# Mutational analysis of a minibinder against methenyltetrahydrofolate cyclohydrolase

The target was an arthropod methenyltetrahydrofolate cyclohydrolase, an enzyme of folate metabolism, or possibly one domain of it. Its site consisted mainly of helices and loops, with both nonpolar and charged side chains.

Target sequence: MAAKVISGTEVARSIENDLRQQVSEMRRLSASFQPRMAIVQVGGREDSNVYIRMKLKAAENIGILAEHIKLPRDCTQPELLTKLAALNDSPLVHGIIVQMPVDSIHSMDAHLITDAVSPQKDIDGYNDHD

Starting binder, 83 residues: MNYQEKIKALQEERKGIKAEKNATLAEMEKVLAEGSSAKNKKKIQELLDLAALLVVGMFVVRVPMAQEDIKQAEKEAAEEENN

Co-folded model of the target and the binder:
């Protein structure tokens, strides 16, 4: 599969197929197996909407339940942190992504927000706001 | 880091996550072989939750790899679906 010059599309497709197969295998062991993730978005920047739509479709194809949590543009930092705390505590949520940049009329500390996600659920090893 | 270096780094991270998922599966098979008890059912659920976390982790690694190919993904989505 690997080549010296690697197409991201080919790698992504291979990963999706592999993950779909792995989810299927796990469901044969337990019919209730359900990977779940939350994508938290503040506001509604159109470029963020495009990326979120792609993530939701890929998750659906794999069998991951991806919940798009939309918070309004007037969401404050304490309100966002409260929501993240609830997701951290939820036994049903396996991973959390905060869609950056945050589109709020209020100023927010991006480092504080990303640090608020539990290390065990922090699946964001990248940043797609640029 | 250029595109090819990003892809290679993500592939290495994915290999590590996959190895952890496979180890989790192996442990689950050992617990299943011990029989169905309340303790073992709880342990199996904990392992399933860990496996789900690792599957989500492998999914997240995939998304940055696709950014340079957004044009192709949008084209395919428009041809198959809408909106």
């Amino acid at each position: 599969m690997a080549a010296k010059v690697i197409s991201g599309t080919e790698v992504a497709r291979s990963i999706e197929n592999d993950l779909r197969q792995q989810v299927s295998e796990m469901r044969r062991l337990s019919a209730s197996f359900q990977p779940r993730m939350a994508i938290v978005q503040v506001g509604g920047r159109e470029d963020s909407n495009v990326y979120i739509r792609m993530k939701l479709k890929a998750a659906e194809n794999i069998g991951i339940l991806a919940e798009h949590i939309k918070l309004p543009r007037d969401c404050t930092q304490p309100e966002l942190l409260t929501k993240l705390a609830a997701l951290n505590d939820s036994p049903l949520v396996h991973g959390i992504i905060v869609q950056m940049p945050v589109d709020s009329i209020h100023s927010m500390d991006a480092h504080l927000i990303t640090d608020a996600v539990s290390p065990q659920k922090d699946i964001d090893g990248y940043n797609d706001h640029d | 880091m250029n595109y090819q270096e990003k892809i290679k780094a993500l592939q290495e991270e994915r290999k590590g996550i996959k190895a952890e998922k496979n180890a989790t599966l192996a442990e689950m098979e050992k617990v299943l072989a011990e029989g169905s008890s309340a303790k073992n059912k709880k342990k199996i659920q904990e392992l399933l939750d860990l496996a789900a976390l690792l599957v989500v982790g492998m999914f997240v690694v995939r998304v940055p790899m696709a950014q340079e190919d957004i044009k192709q993904a949008e084209k395919e989505a428009a041809e198959e679906e809408n909106n």

All structures and binding outcomes were computational predictions, and none was measured. Each mutant was built from and compared with the best design so far, called the reference. Residues belong to the binder unless marked as the target's.

## Mutant 1

The mutation p.Gly57Arg, in helix 2, was predicted to boost binding and was kept. Glycine had no steady contact, whereas arginine grazed target Pro119 and Ile123. Gln11 also gained contact with target Val11. Replacing a flexible glycine may additionally have steadied the helix.

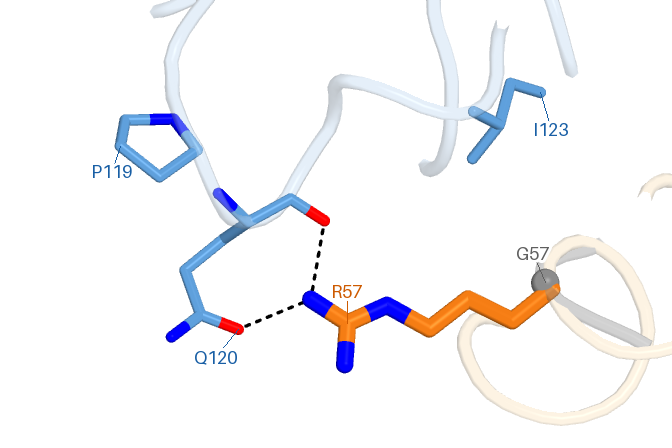
The p.Gly57Arg site, with the old residue in gray, the new in orange, and target Pro119, Gln120 and Ile123 in blue. Here and below, any dashes link polar atoms that lie close in one sampled model; only those that persist from model to model count as bonds in the text.

## Mutant 2

Together, p.Arg14Tyr, p.Lys21Met and p.Phe59Asn came out ahead in the prediction and entered the reference. In helix 1, Tyr14 stayed against target Ile15 but lost arginine's bonds to target Ser14 and Asp18, while Met21 added nonpolar contact with target Met26. Asn59 retained only target Ile62 and Ile64 from phenylalanine's broader footprint, and nearby Arg62 gained a hydrogen bond to the backbone of target Ala58. No mutation could be credited alone.

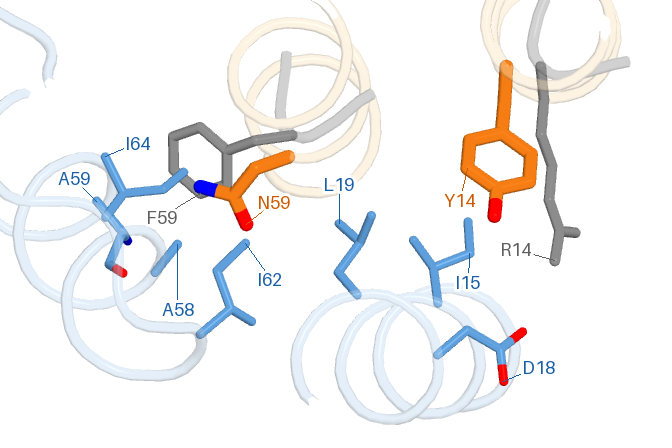
Mutations p.Phe59Asn and p.Arg14Tyr with target Ile15, Asp18, Ala58, Ile62 and Ile64.

## Mutant 3

The pair p.Leu48Asn and p.Val56Arg was predicted to be harmful and was dropped. Asn48 formed hydrogen bonds to target Ser30 and Ser32. Arg56 reached the backbone of target Gln120 and Asp122 but abandoned valine's contacts with target Met37 and Ile64. The new polar bonds probably could not repay that lost hydrophobic packing.

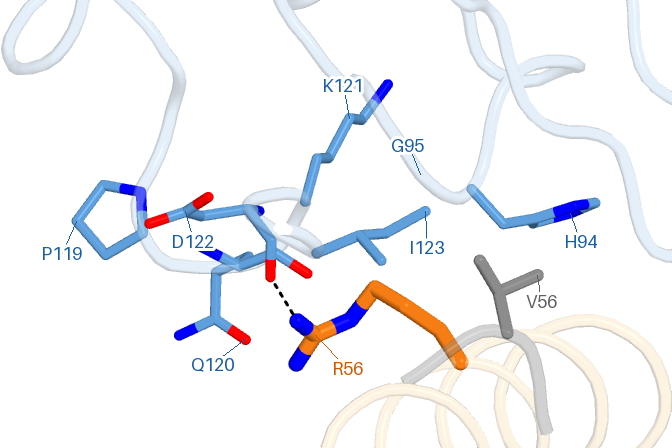
Mutation p.Val56Arg with target His94, Gln120, Asp122 and Ile123.

## Mutant 4

With p.Leu48Lys and p.Val55Ile, the design was more likely to bind, by the model, and became the reference. Leucine had only rested on target Ser30; lysine hydrogen-bonded to target Ser30 and Ser32 and lay against target Phe33. Ile55 remained on target Val23 and Ile64, exchanging target Pro35 for Phe33 on a surface suited to a nonpolar side chain. Elsewhere, Tyr14 and Lys18 bonded to target Asp18, and Lys6 formed a salt bridge with target Asp128.

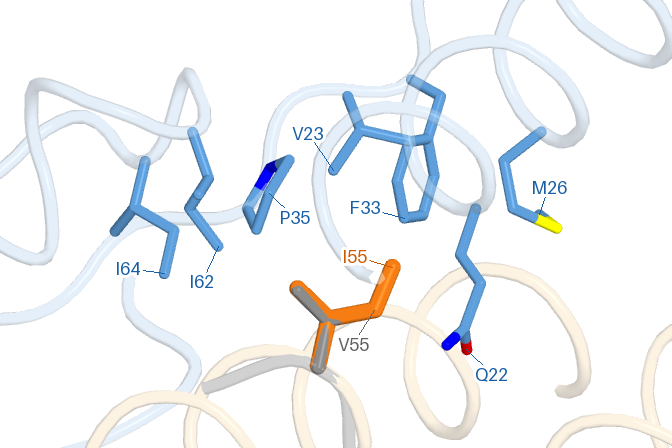
Mutation p.Val55Ile with target Val23, Phe33, Pro35 and Ile64.

## Mutant 5

The combination of p.Gln11Val, p.Ala51Gln and p.Arg57Phe was predicted to be harmless but did not displace the reference. Val11 still met target Val11, and Gln51 added a hydrogen bond to target Gln22. Phe57 kept target Ile123 but lost target Tyr126, and the Lys6 salt bridge disappeared. Gains and losses may have cancelled.

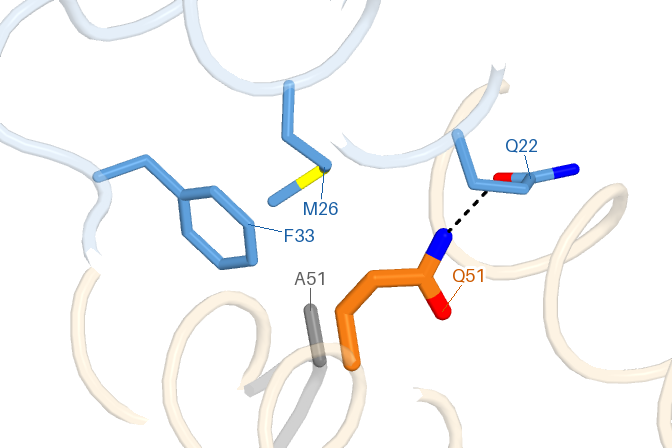
Mutation p.Ala51Gln with target Gln22, Met26 and Phe33.

## Mutant 6

Introducing p.Met58Ile, p.Arg62Ile and p.Met65Ser was predicted to diminish binding, so the reference stood. Ile58 preserved contact with target Leu19, but neither Ile62 nor Ser65 had a steady partner. The likely cost was losing both arginine's contacts, including a salt bridge to target Glu16, and methionine's cover of target Gly8, Val11, Ala12 and Ile15.

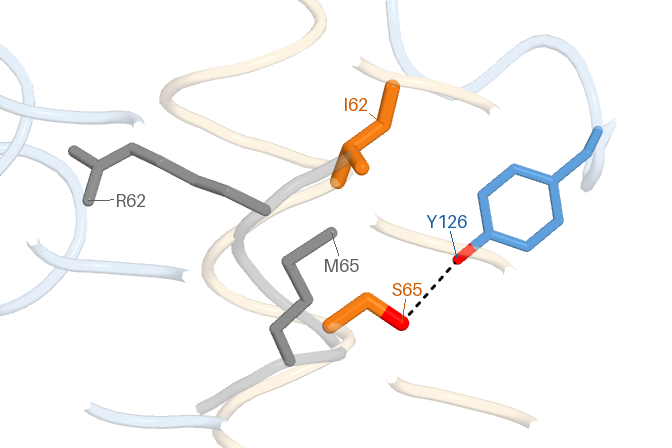
Mutations p.Arg62Ile and p.Met65Ser with target Tyr126, the old binder superimposed on the new pose.

## Mutant 7

The mutant carrying p.Tyr14Phe, p.Ala51Val and p.Val63Pro came out behind in the prediction and was discarded. Lacking the hydroxyl, Phe14 lost the hydrogen bond to target Asp18. Val51 kept alanine's partners, whereas Pro63 lost contact with target Lys55. Proline cannot donate a backbone hydrogen bond and may also have disturbed helix 2.

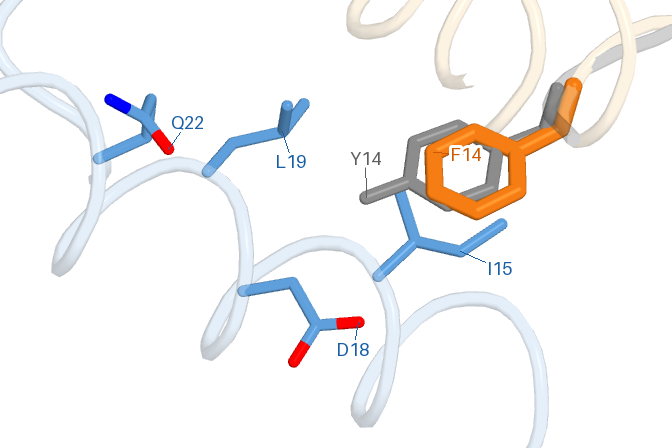
Mutation p.Tyr14Phe with target Ile15, Asp18, Leu19 and Gln22.

## Mutant 8

On its own, p.Asp49His came out about level in the prediction and was not adopted. Histidine settled against target His94, which aspartate had only brushed, and Leu53 and Val56 reached it too. Extra contact with this loop residue apparently added little.

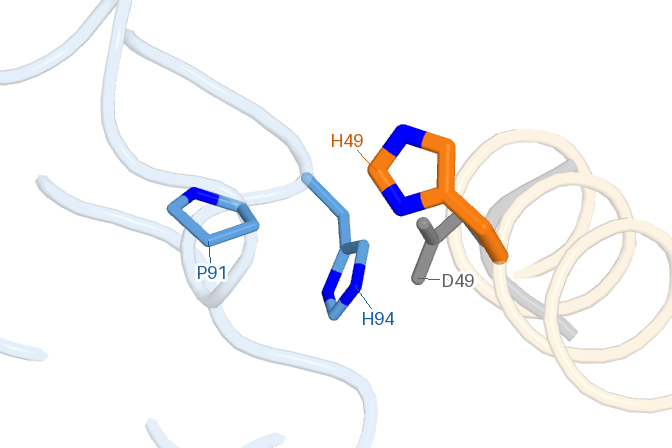
Mutation p.Asp49His with target Pro91 and His94.

## Mutant 9

After p.Gln4Lys, p.Asp49Pro and p.Asn59Glu, the design was less likely to bind, by the model, and was set aside. Lys4 lost glutamine's contacts with target Val5 and Ile6, including a backbone hydrogen bond. Pro49 remained peripheral but may have strained its helix. Glu59 bonded to the backbone of target Ala59, yet placed an acidic group against nonpolar target Ile62 and Ile64, another possible cost.

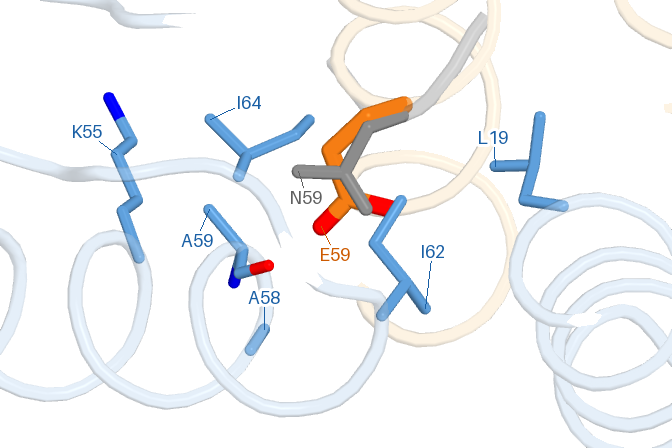
Mutation p.Asn59Glu with target Ala58, Ala59, Ile62 and Ile64.

## Mutant 10

The set p.Ile55Glu, p.Ala66Arg and p.Asp69Ser came out far behind in the prediction and was rejected. The binder shifted, and Glu55 lay among target Leu19, Val23 and Pro35, without isoleucine's contacts to target Phe33 and Ile64. Burying a carboxylate there was plausibly expensive. Arg66, like alanine, hardly reached the target, while Ser69 bonded to the backbone of target Gly8 and Thr9 in place of the Thr9 side chain.

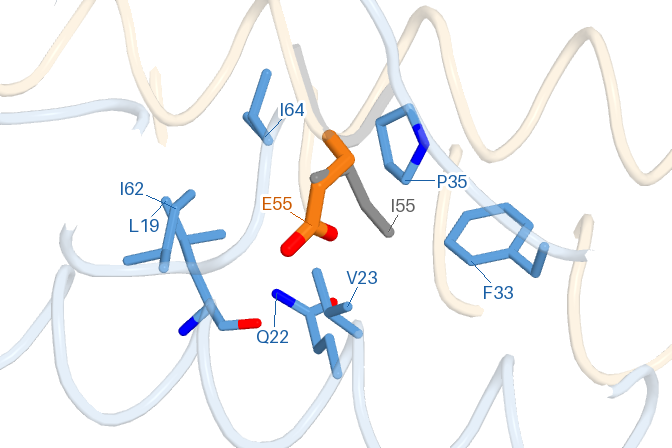
Mutation p.Ile55Glu with target Leu19, Val23, Phe33, Pro35 and Ile64.

## Mutant 11

Combined, p.Ala51Gly, p.Ile55Tyr and p.Val60Pro were predicted to be very harmful, and none was kept. Gly51 almost lost target Met26 and Phe33, and Pro60 left target Ile123 and Tyr126 for Ala12. Tyr55 hydrogen-bonded to the backbone of target Leu19 and Ile62, but the pose shifted. The ring may have been too bulky, and glycine and proline may both have weakened helix 2.

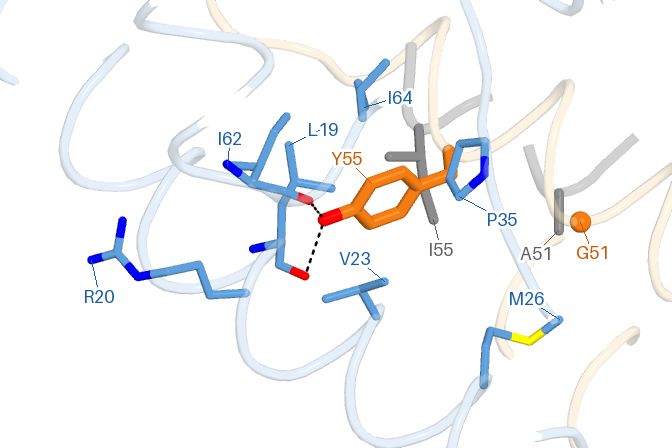
Mutations p.Ile55Tyr and p.Ala51Gly with target Leu19, Val23, Met26 and Ile62.

## Mutant 12

The mutations p.Leu53Ile, p.Ile55Arg and p.Gln67Lys were predicted to diminish binding sharply and were dropped. Ile53 moved from target Gln120 to His94, and Lys67 lost glutamine's marginal contacts. Arg55 bonded to the backbone of target Leu19 and Ile62 but gave up target Val23, Phe33 and Ile64. As with glutamate and tyrosine, a longer, polar-tipped residue seemed ill suited to this patch, although none was tested alone.

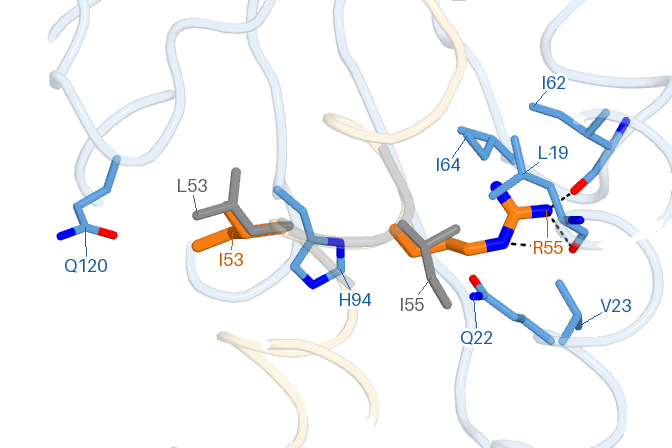
Mutations p.Ile55Arg and p.Leu53Ile with target Leu19, Val23, Ile62, His94 and Gln120.

## Mutant 13

The single mutation p.Gln67His was predicted to be harmless, and the reference stayed unchanged. The ring rested on target Tyr51 and Met54, which glutamine had only skimmed, but the closer contact brought no computed advantage.

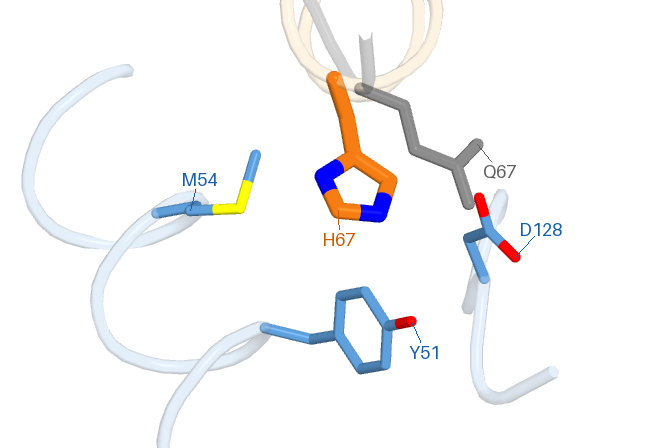
Mutation p.Gln67His with target Tyr51, Met54 and Asp128.

## Mutant 14

By the model, p.Lys6Glu, p.Ile7Ser and p.Ala52Asn made binding less likely, and they were not retained. Glu6 lost the salt bridge to target Asp128, Ser7 lost isoleucine's contacts with target Ile6 and Gly8, and Gln4 also let go. This release of the start of helix 1 probably outweighed gains such as the hydrogen bond from Asn52 to target His94.

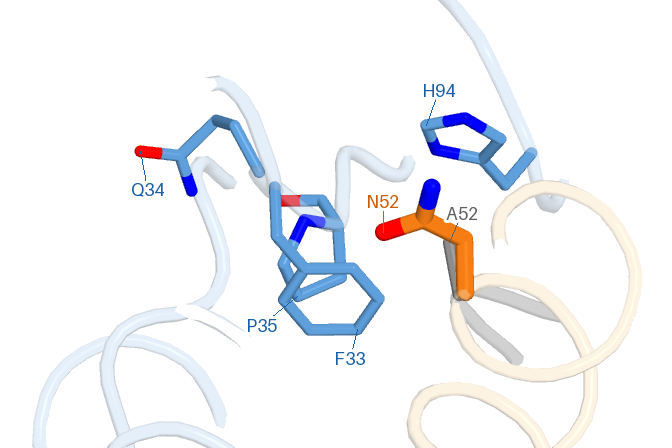
Mutation p.Ala52Asn with target Phe33, Pro35 and His94.

## Mutant 15

With p.Glu29Asn, p.Arg57Leu and p.Met65Phe, predicted binding was essentially unchanged, and the reference held. Asn29 removed both a likely repulsion from target Glu25 and a salt bridge to target Arg28. Leu57 kept only target Ile123, and Phe65 only target Gly8. Ile7 and Leu10 reached target Val11 and Ile15, respectively, perhaps compensating for methionine's lost coverage.

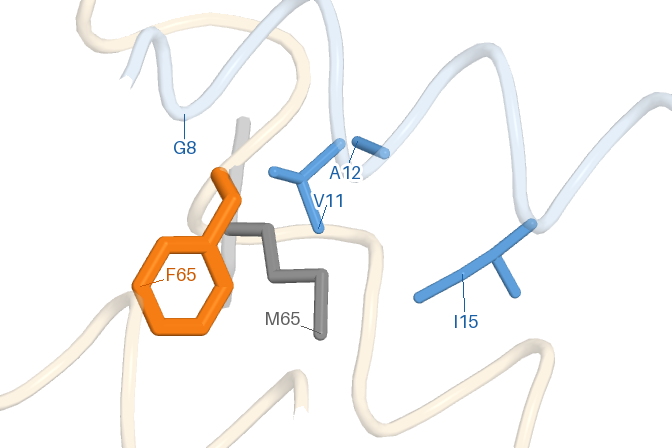
Mutation p.Met65Phe with target Gly8, Val11, Ala12 and Ile15.

## Mutant 16

Jointly, p.Val60Glu, p.Arg62Val and p.Met65Leu were predicted to be helpful and were carried forward. Glu60 traded contact with target Ile123 and Tyr126 for a salt bridge to target Lys55. Val62 lost arginine's polar bonds but still met target Glu16 and Ala58, and Asn59 took over the hydrogen bond to the latter's backbone. Leu65 covered target Gly8, Val11 and Ala12, while Val61 picked up target Ile15. The gain may have reflected a new charge pair with nearby packing largely preserved, unlike in mutant 6.

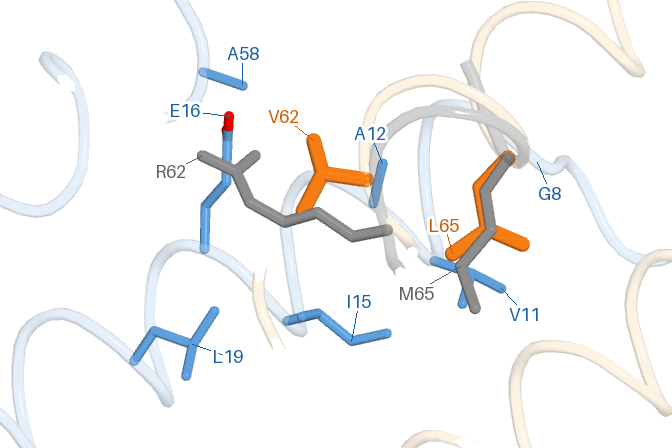
Mutations p.Arg62Val and p.Met65Leu with target Gly8, Val11, Ala12, Glu16 and Ala58.

## Mutant 17

The mutant with p.Gln11Val, p.Leu32Tyr and p.Lys48Leu roughly tied the reference in the prediction and was not adopted. Val11 and Tyr32 had looser contact with target Val11 and Leu29, respectively. Leu48 lost lysine's hydrogen bonds but stayed against target Ser30 and Phe33. Tyr14 and Lys18 also lost their polar bonds, possibly offset by new packing on target Gln22 and Lys121.

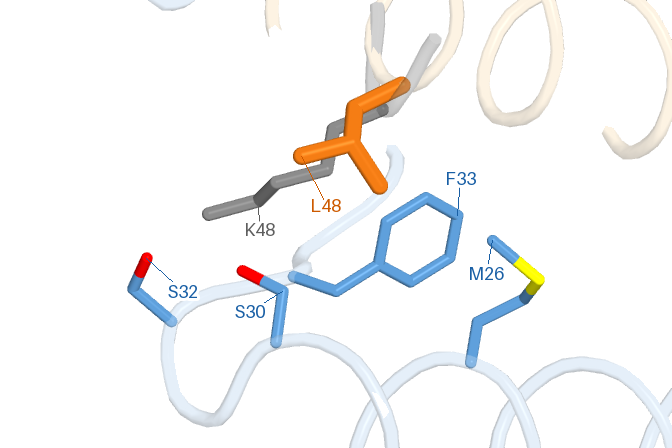
Mutation p.Lys48Leu with target Ser30, Ser32 and Phe33.

## Final design and target preferences

Mutant 16 was the best design and came out far ahead of the start in the prediction, with a confidently modelled interface.

Final sequence: MNYQEKIKALQEEYKGIKAEMNATLAEMEKVLAEGSSAKNKKKIQELKDLAALLIVRMNEVVVPLAQEDIKQAEKEAAEEENN

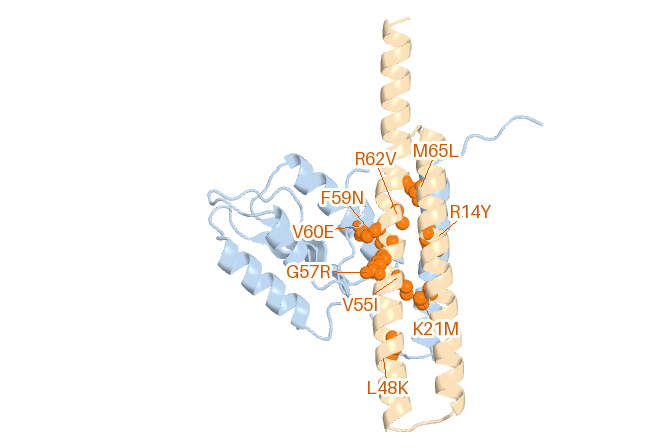
The final complex, with the target in pale blue, the binder in pale orange and side chains differing from the start as orange spheres.

The predictions favored a nonpolar core on helix 2, although most mutations were grouped and individual preferences remained inferences. Ile55 and Val56 supplied compact, branched side chains for the patch formed by target Val23, Phe33, Pro35, Met37, Ile64 and Ile123. Around them, the favored design had neutral Asn59 bonding to the target backbone, acidic Glu60 facing target Lys55, and aliphatic residues at 62 and 65 that stayed in contact. Arginine was preferred to glycine at 57, where phenylalanine and leucine also appeared tolerable, as did either lysine or leucine at 48.

On helix 1, the predictions favored keeping polar Gln4 and nonpolar Ile7 against target Ile6, aromatic Tyr14 on target Ile15, and Met21 on target Met26. They disfavored sets that placed charged or bulky residues at 55 or 56, introduced proline into helix 2, or detached the start of helix 1. Extra peripheral contact at 49 or 67 gave no predicted benefit, and new hydrogen bonds did not rescue mutants that disrupted the nonpolar core.